Designing a minibinder for a dioxygenase ferredoxin subunit

Glycine offers a binder no side chain to grip, and exposed backbone gives up its water most readily when a polar partner takes the water's place. This is the chemical problem on our target, the 3-phenylpropionate/trans-cinnamate dioxygenase ferredoxin subunit from Arachidicoccus, where the site consists largely of loops that mix glycines with aromatic and charged residues. Every structure here, and every verdict on whether binding rises, falls or stays level, comes from computation rather than measurement.

Target sequence: MSLYKLADRLQEIRFSKNGLCSMELEGRKITLARKGDRLFAFSGTCPHAGHDLADGYLDSKNCIVCPLHNYRFSLSNGFDTSGEGYHIKIYKTKRLSDGWYVDFI

Starting binder, 68 residues: GEEEKKMYRYLMEPELLQYALRVVRRKGSLRFYRENDLFFRQFGNLSDEQVRRLKRKFVRELKRRLAQ

Modelled complex:
């Protein structure tokens, strides 16, 4: 079973001022990102040098930016926008009647 | 273990494989995927042996698709 409850409401999640939150689920670090009423979830570790993506920021093109070397990953598909070959796992989030969930597959 | 299987499923996702093939074709080499261990460690605590197995499987699948 892969569906995990995150919160009843987004306000219960402790986002940084950049709208990011680090958490660990089943031994994997993930980062949550809030943009308005939308919730994104993705791998919490930049595959370039291992930096925590929750220390980064979201740019205007819906990418998570790692602050160490400025690699950018699309939240739509996880692709490294530079095309060097890096990729991050994007997890689907779901709004259900009782709260927000991540589909942790 | 279970984390290795989950990483393998992720690596075999069609979008990821298509992306990786474009990278390899543009660069003319599989070197990036042979040499980048951190890419294969996204799913937590994998041993060096597990990472080597995943890398070998991923590179083998890319080679197979390039030969088509």
């Amino acid at each position: 079973m892969s569906l995990y409850k995150l919160a009843d409401r987004l306000q219960e999640i402790r986002f940084s001022k950049n709208g990011l939150c680090s958490m660990e689920l089943e031994g994997r670090k993930i980062t949550l990102a809030r943009k308005g009423d939308r919730l994104f979830a993705f791998s919490g570790t930049c595959p370039h040098a291992g930096h925590d993506l929750a220390d980064g920021y979201l740019d205007s093109k819906n990418c998570i930016v790692c602050p160490l070397h400025n690699y950018r990953f699309s939240l739509s598909n996880g692709f490294d926008t530079s095309g060097e070959g890096y990729h991050i796992k994007i997890y689907k989030t779901k709004r259900l009647s009782d709260g927000w969930y991540v589909d942790f597959i | 273990g279970e984390e290795e299987k989950k990483m393998y499923r992720y690596l075999m996702e069609p979008e990821l494989l298509q992306y990786a093939l474009r990278v390899v074709r543009r660069k003319g080499s599989l070197r990036f995927y042979r040499e980048n261990d951190l890419f294969f460690r996204q799913f937590g605590n994998l041993s060096d042996e597990q990472v080597r197995r995943l890398k070998r499987k991923f590179v083998r699948e890319l080679k197979r698709r390039l030969a088509q």

Each mutant is compared with the parent sequence, meaning the best design so far. Swaps are always in the binder.

1. The first mutant swaps V to I at position 23, F to N at 39 and F to M at 43. V23, in the second helix, rests on target G85; in a loop, F39 contacts target Y86 and H87, and F43 target R28 and K89. The predicted consequence for complex formation is a large gain, and this mutant becomes the parent sequence. I23 spans target G83 to G85, N39 adds hydrogen bonds to the target backbone at G85 and H87, and M43 makes a backbone hydrogen bond with target R28. The new polar pairings may help, but this comparison cannot divide the credit.

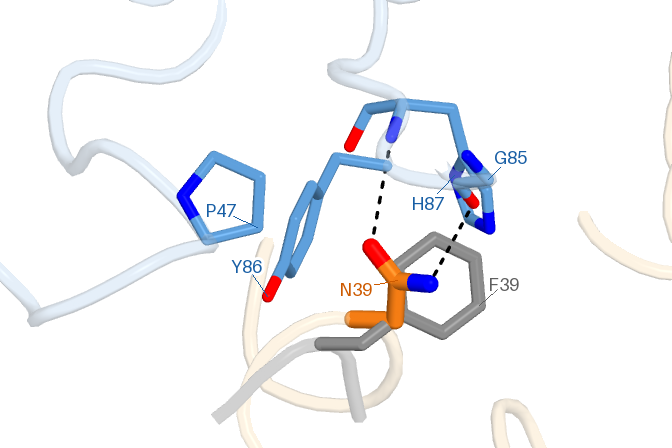
F to N at binder position 39 beside target G85, Y86 and H87, with the old side chain gray, the new one orange and target residues blue. Only one of the repeated predictions is pictured each time, with dashes for its possible hydrogen bonds; the description keeps to bonds found in a majority of the models.

2. Next comes Y to F at position 10, in the first helix. Y10 packs against target H87 and K89 and hydrogen-bonds to H87 and the I88 backbone. With this swap present, the binder's hold is predicted to loosen. F10 retains only the K89 contact. Since the rings differ by one hydroxyl, that group probably anchors the tyrosine.

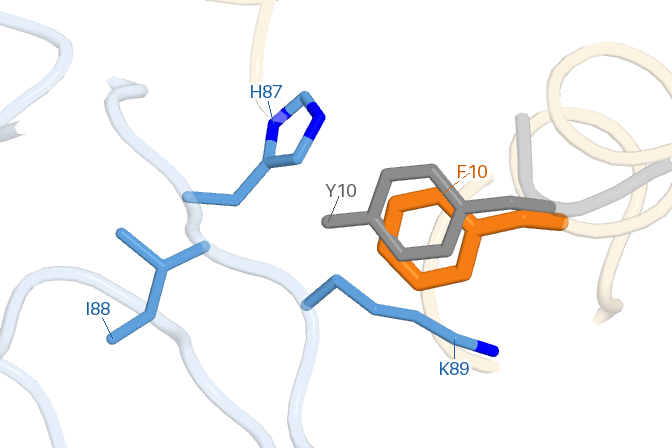
Y to F at position 10, with target H87, I88 and K89.

3. This mutant combines L to Y at position 16, I to K at 23 and Q to T at 42. L16 lies against target F79 and H87, I23 covers target G83 to G85, and Q42, in a loop, hydrogen-bonds to target S43 and the H87 and K89 backbone. For predicted binding, the combination is strongly detrimental. Y16 keeps the leucine's partners, K23 forms a salt bridge with target E84, and T42 merely touches target T45. The new charge pair apparently cannot offset the other changes.

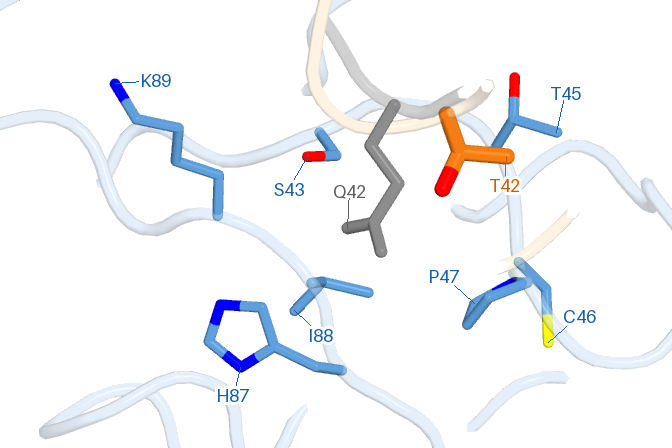
Q to T at position 42, with target S43, T45, H87 and K89.

4. Consider K to E at position 6, where the first helix holds a lysine near the like charge of target R28. Applied to the parent sequence, the swap is about neutral in the prediction and is not kept. E6 forms a salt bridge with R28 while binder E3 loses its own, so the arginine seems simply to change partners.

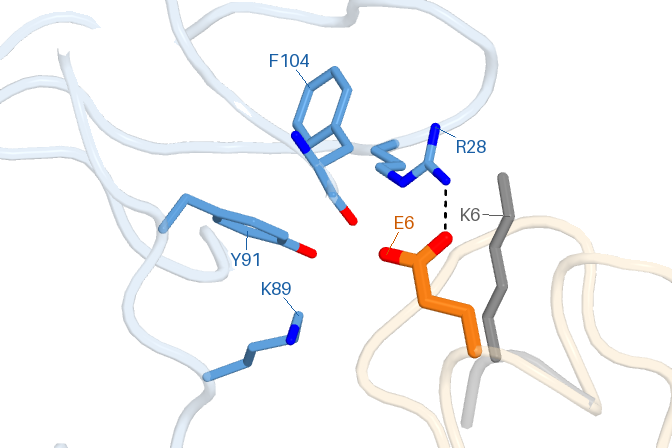
K to E at position 6, with target R28, K89, Y91 and F104.

5. Here we have Y to H at position 10, L to M at 16 and N to F at 45. Y10 bonds to target H87 and I88, L16 meets target F79 and H87, and N45 grazes target G27. With these swaps, affinity is expected to decrease. H10 contacts only target K89, and M16 leaves F79. F45 packs against target G27 and R28, which probably does not repay those losses.

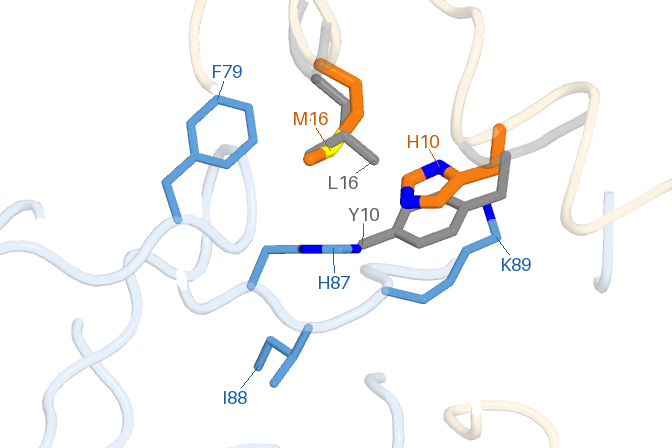
Y to H at position 10 and L to M at 16, with target F79, H87, I88 and K89.

6. Take E to S at position 3, Y to D at 10 and E to F at 15. E3 pairs with target R28, Y10 engages target H87 to K89, and E15 leans on target F79. The computed consequence is a large loss. S3 has no stable partner and F15 only brushes F79. D10 forms a salt bridge with K89, plausibly a poor substitute for a ring that both packs and hydrogen-bonds.

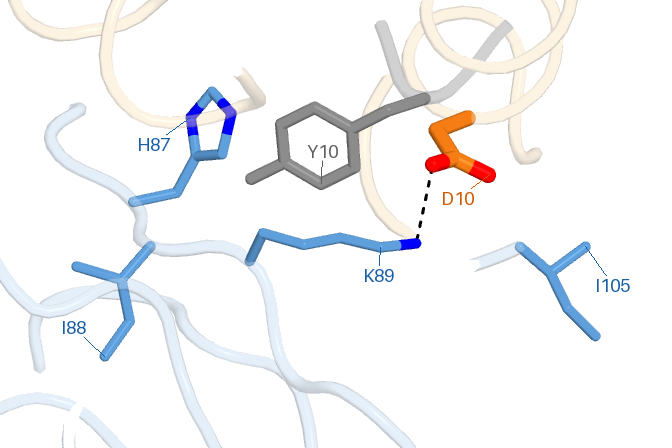
Y to D at position 10, with target H87, I88 and K89.

7. Now the swaps are F to L at position 32, Q to T at 42 and N to T at 45. F32, in the third helix, covers target E84 to Y86; Q42 bonds to target S43, H87 and K89; N45 skims target G27. With all three present, the predicted hold stays about level, and the parent sequence is retained. L32 still covers G85 and Y86, T42 keeps a backbone hydrogen bond with S43, and T45 remains marginal. The glutamine's other bonds look dispensable here, so T42 alone is unlikely to explain mutant 3.

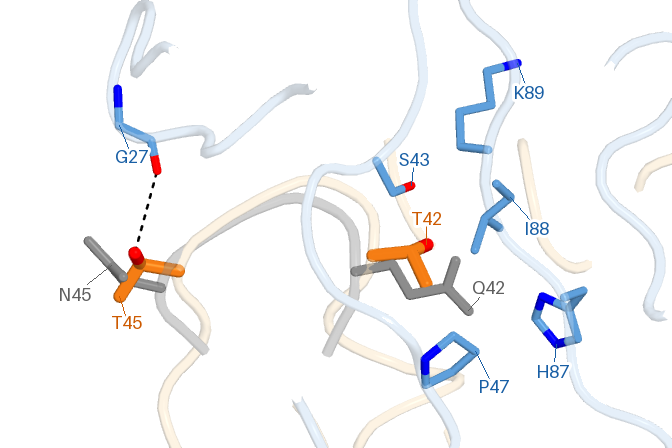
Q to T at position 42 and N to T at 45, with target G27, S43, H87 and K89.

8. This mutant carries F to V at position 32, N to F at 39 and Q to G at 42. F32 covers target E84 to Y86, N39 bonds to the target backbone at G85 and H87, and Q42 bonds to target S43, H87 and K89. For modelled binding, the set is highly detrimental. V32 reaches only Y86, F39 only H87, and G42 hardly meets S43. Contact thins at all three positions, and any of them could be responsible.

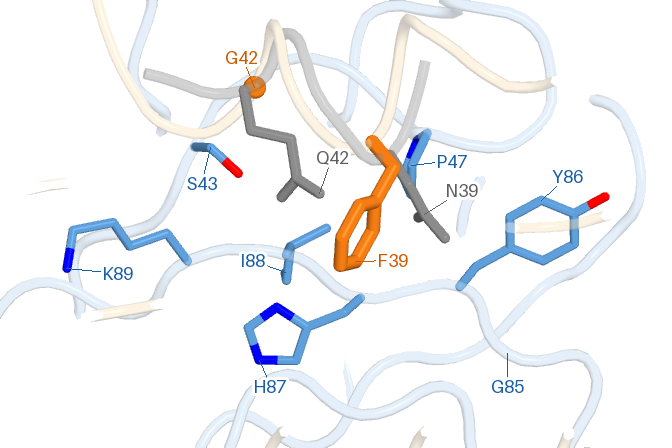
Q to G at position 42 and N to F at 39, with target S43, G85, Y86, H87 and K89.

9. Consider Y to R at position 19, in the second helix. Y19 packs against target F79 and G85 and hydrogen-bonds to the D80 and G85 backbone. Applied to the parent sequence, the swap is predicted to disfavor binding strongly. R19 keeps only the F79 contact. A flexible, charged chain probably cannot match a rigid ring that holds its hydroxyl against the loop.

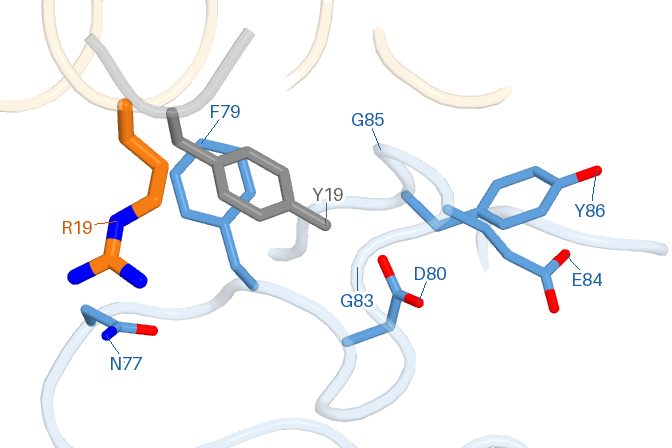
Y to R at position 19, with target F79, D80 and G85.

10. Next is L to I at position 38, a loop residue resting on target P47 and A49. In this event, computed affinity decreases. I38 keeps both partners, although binder M43 loses touch with target K89. Branching nearer the backbone may disturb the binder's loop, but the contacts offer no clear explanation.

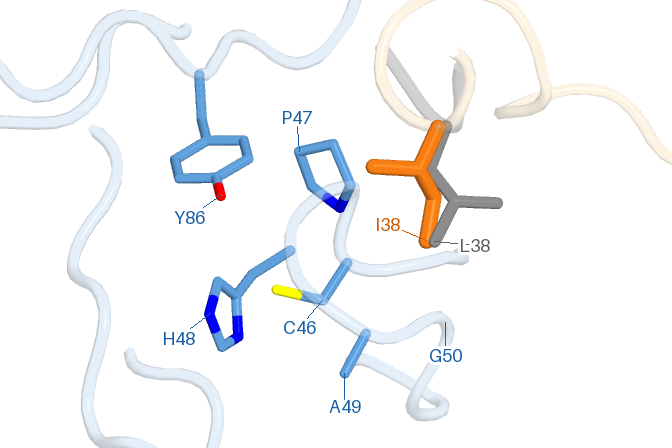
L to I at position 38, with target P47, H48 and A49.

11. Here the swaps are L to V at position 11, Y to G at 19 and N to V at 36. L11 grazes target H87, Y19 engages target F79, D80 and G85, and N36 hydrogen-bonds to target Y86. The predicted consequence is a large loss. No reliable binding pose emerges, so new contacts cannot be described. Given mutant 9, removing the tyrosine is a likely contributor.

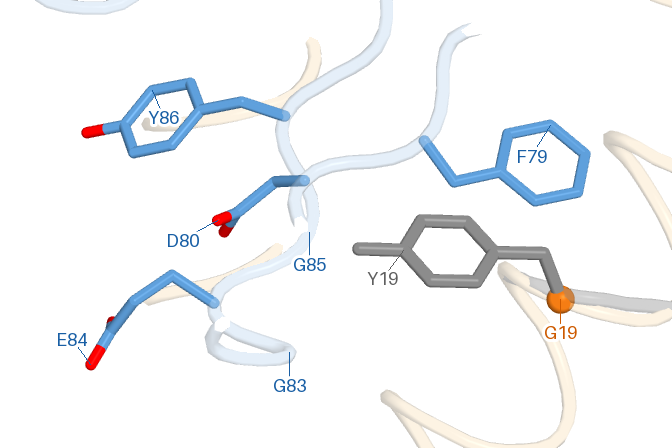
Y to G at position 19, overlaid on the parent's pose, with target F79, D80 and G85.

12. Take L to I at position 16, Y to F at 33 and M to I at 43. L16 touches target F79 and H87, Y33 bonds to the target G85 backbone, and M43 meets target R28 and K89. With these present, the hold is expected to loosen. I16 loses H87, F33 loses the hydrogen bond, and I43 loses R28. The missing hydroxyl may matter, though its effect is not isolated.

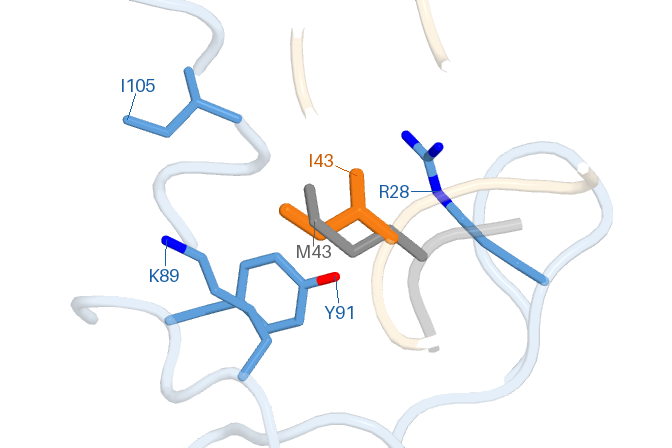
M to I at position 43, with target R28, K89 and Y91.

13. Now N to F at position 39 appears alone. N39 packs against target Y86 and H87 and bonds to the G85 and H87 backbone. For predicted binding, the swap is strongly detrimental. F39 touches only H87, and binder Y10, L16 and K27 each lose a contact. The bulky ring may fit poorly and shift the interface. This suggests that its removal helps mutant 1 and its return hurts mutant 8.

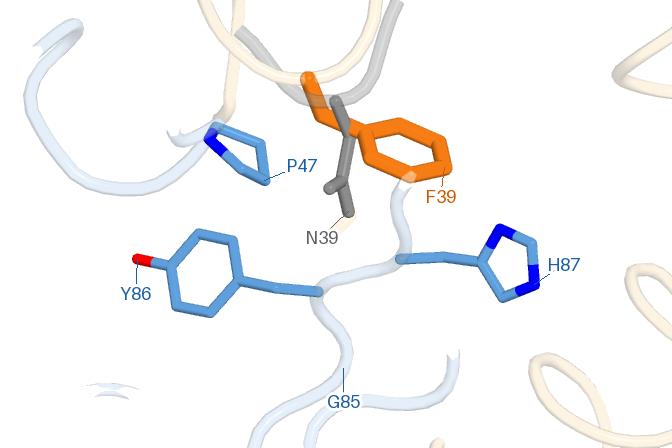
N to F at position 39, with target P47, G85, Y86 and H87.

14. Consider I to V at position 23, where isoleucine covers target G83 to G85. Applied to the parent sequence, the swap favors binding in the prediction and is carried forward. V23 retains E84 and G85, while binder Y19 now reaches G83. The smaller side chain perhaps lets the tyrosine settle closer. Mutant 1 thus seems to gain despite its isoleucine.

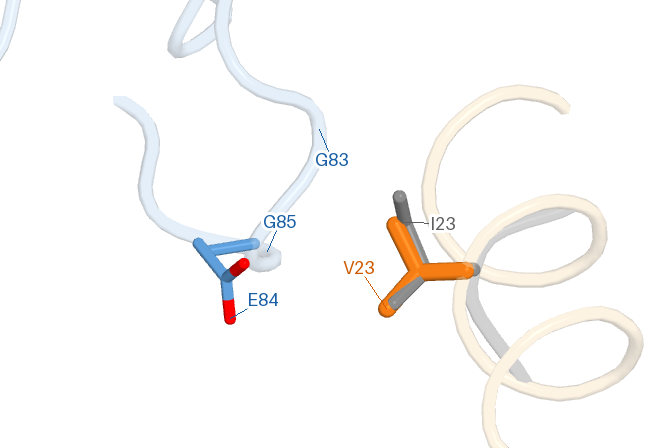
I to V at position 23, with target G83, E84 and G85.

15. This mutant joins E to D at position 3, K to I at 6 and N to L at 39. E3 pairs with target R28, K6 sits near that same positive charge, and N39 bonds to the target backbone at G85 and H87. Affinity is predicted to increase, and all three swaps enter the parent sequence. D3 preserves the salt bridge, I6 packs against target F104, and L39 contacts target P47, Y86 and H87. Added nonpolar contact may explain the gain, though no swap is isolated. The asparagine's hydrogen bonds appear optional, so phenylalanine's problem at 39 is more likely size or shape.

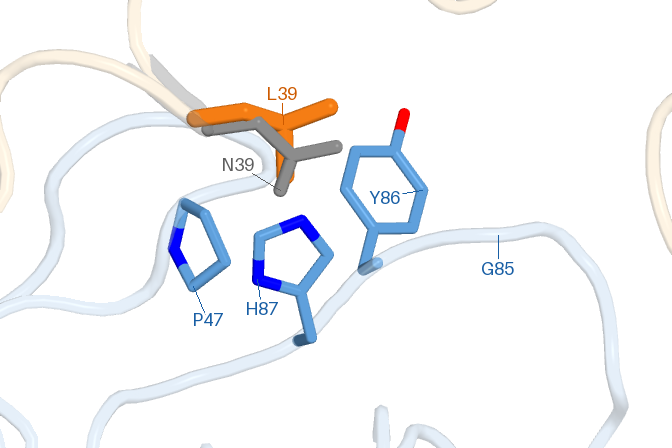
N to L at position 39, with target P47, G85, Y86 and H87.

16. Next come D to S at position 3, Y to K at 10 and E to P at 15. D3 pairs with target R28, Y10 packs and bonds along target H87 to K89, and E15 touches target F79. The modelled consequence is a large loss. S3 finds no lasting contact and P15 scarcely reaches F79. K10 reaches target I105 but brings a like charge near K89. Repulsion, the missing ring and a proline within a helix could all contribute.

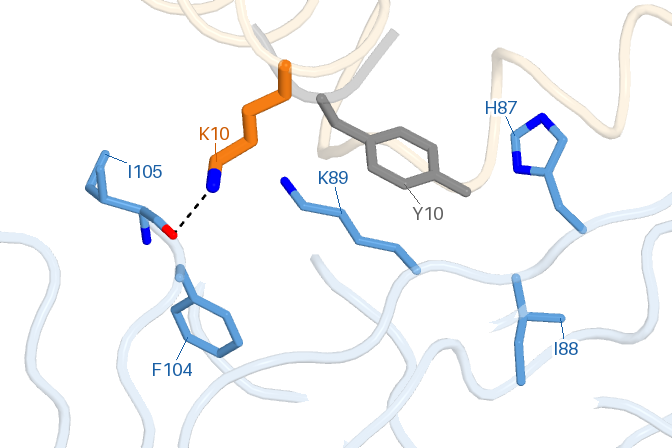
Y to K at position 10, with target H87, I88, K89 and I105.

17. Here we swap R to Y at position 9, L to N at 16 and V to Y at 23. R9 lies on target I105, L16 on target F79 and H87, and V23 on target G85. With these present, the predicted hold loosens sharply. Y9 has no steady partner, N16 trades its packing for a hydrogen bond to H87, and Y23 contacts target E84 and G85. Binder K27 loses its salt bridge to E84. Lost nonpolar contact and crowding at 23 are plausible causes.

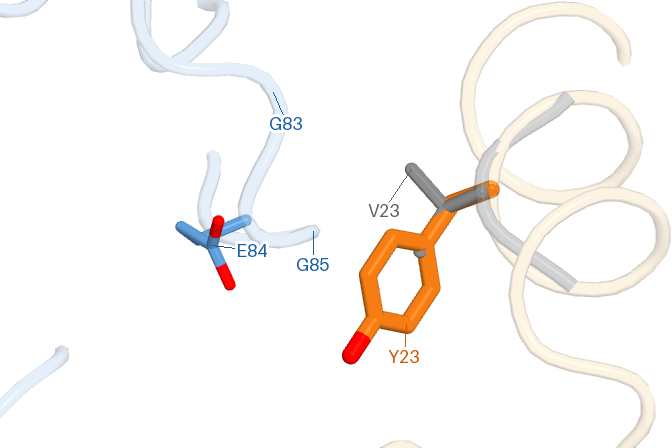
V to Y at position 23, with target G83, E84 and G85.

The best design is mutant 15, predicted to bind far better than the start, with a confidently modelled interface. Its net changes are E to D at position 3, K to I at 6, F to L at 39 and F to M at 43.

Final sequence: GEDEKIMYRYLMEPELLQYALRVVRRKGSLRFYRENDLLFRQMGNLSDEQVRRLKRKFVRELKRRLAQ

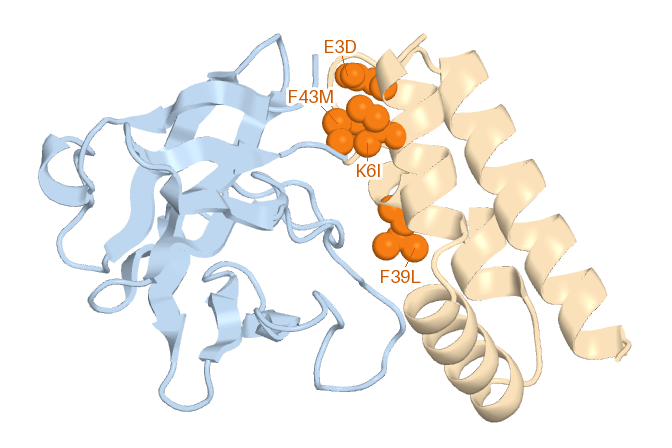
The final complex, with the target pale blue, the binder pale orange and side chains that differ from the start as orange spheres.

What does this target want? The predictions favor two binder tyrosines that combine packing with hydrogen bonds: Y10 along target H87 to K89, and Y19 against target F79 and the loop running to Y86. Around them, they favor valine over isoleucine at 23, leucine over isoleucine at 38, and leucine or asparagine at 39. With weaker support, from combined swaps, they favor an acid at 3 facing target R28, isoleucine at 6, leucine at 16, tyrosine at 33 and methionine at 43. Positions 32, 42 and 45 tolerate some change. The predictions argue against phenylalanine at 39, against replacing the tyrosines at 10 and 19, and against giving up close packing merely to gain a salt bridge.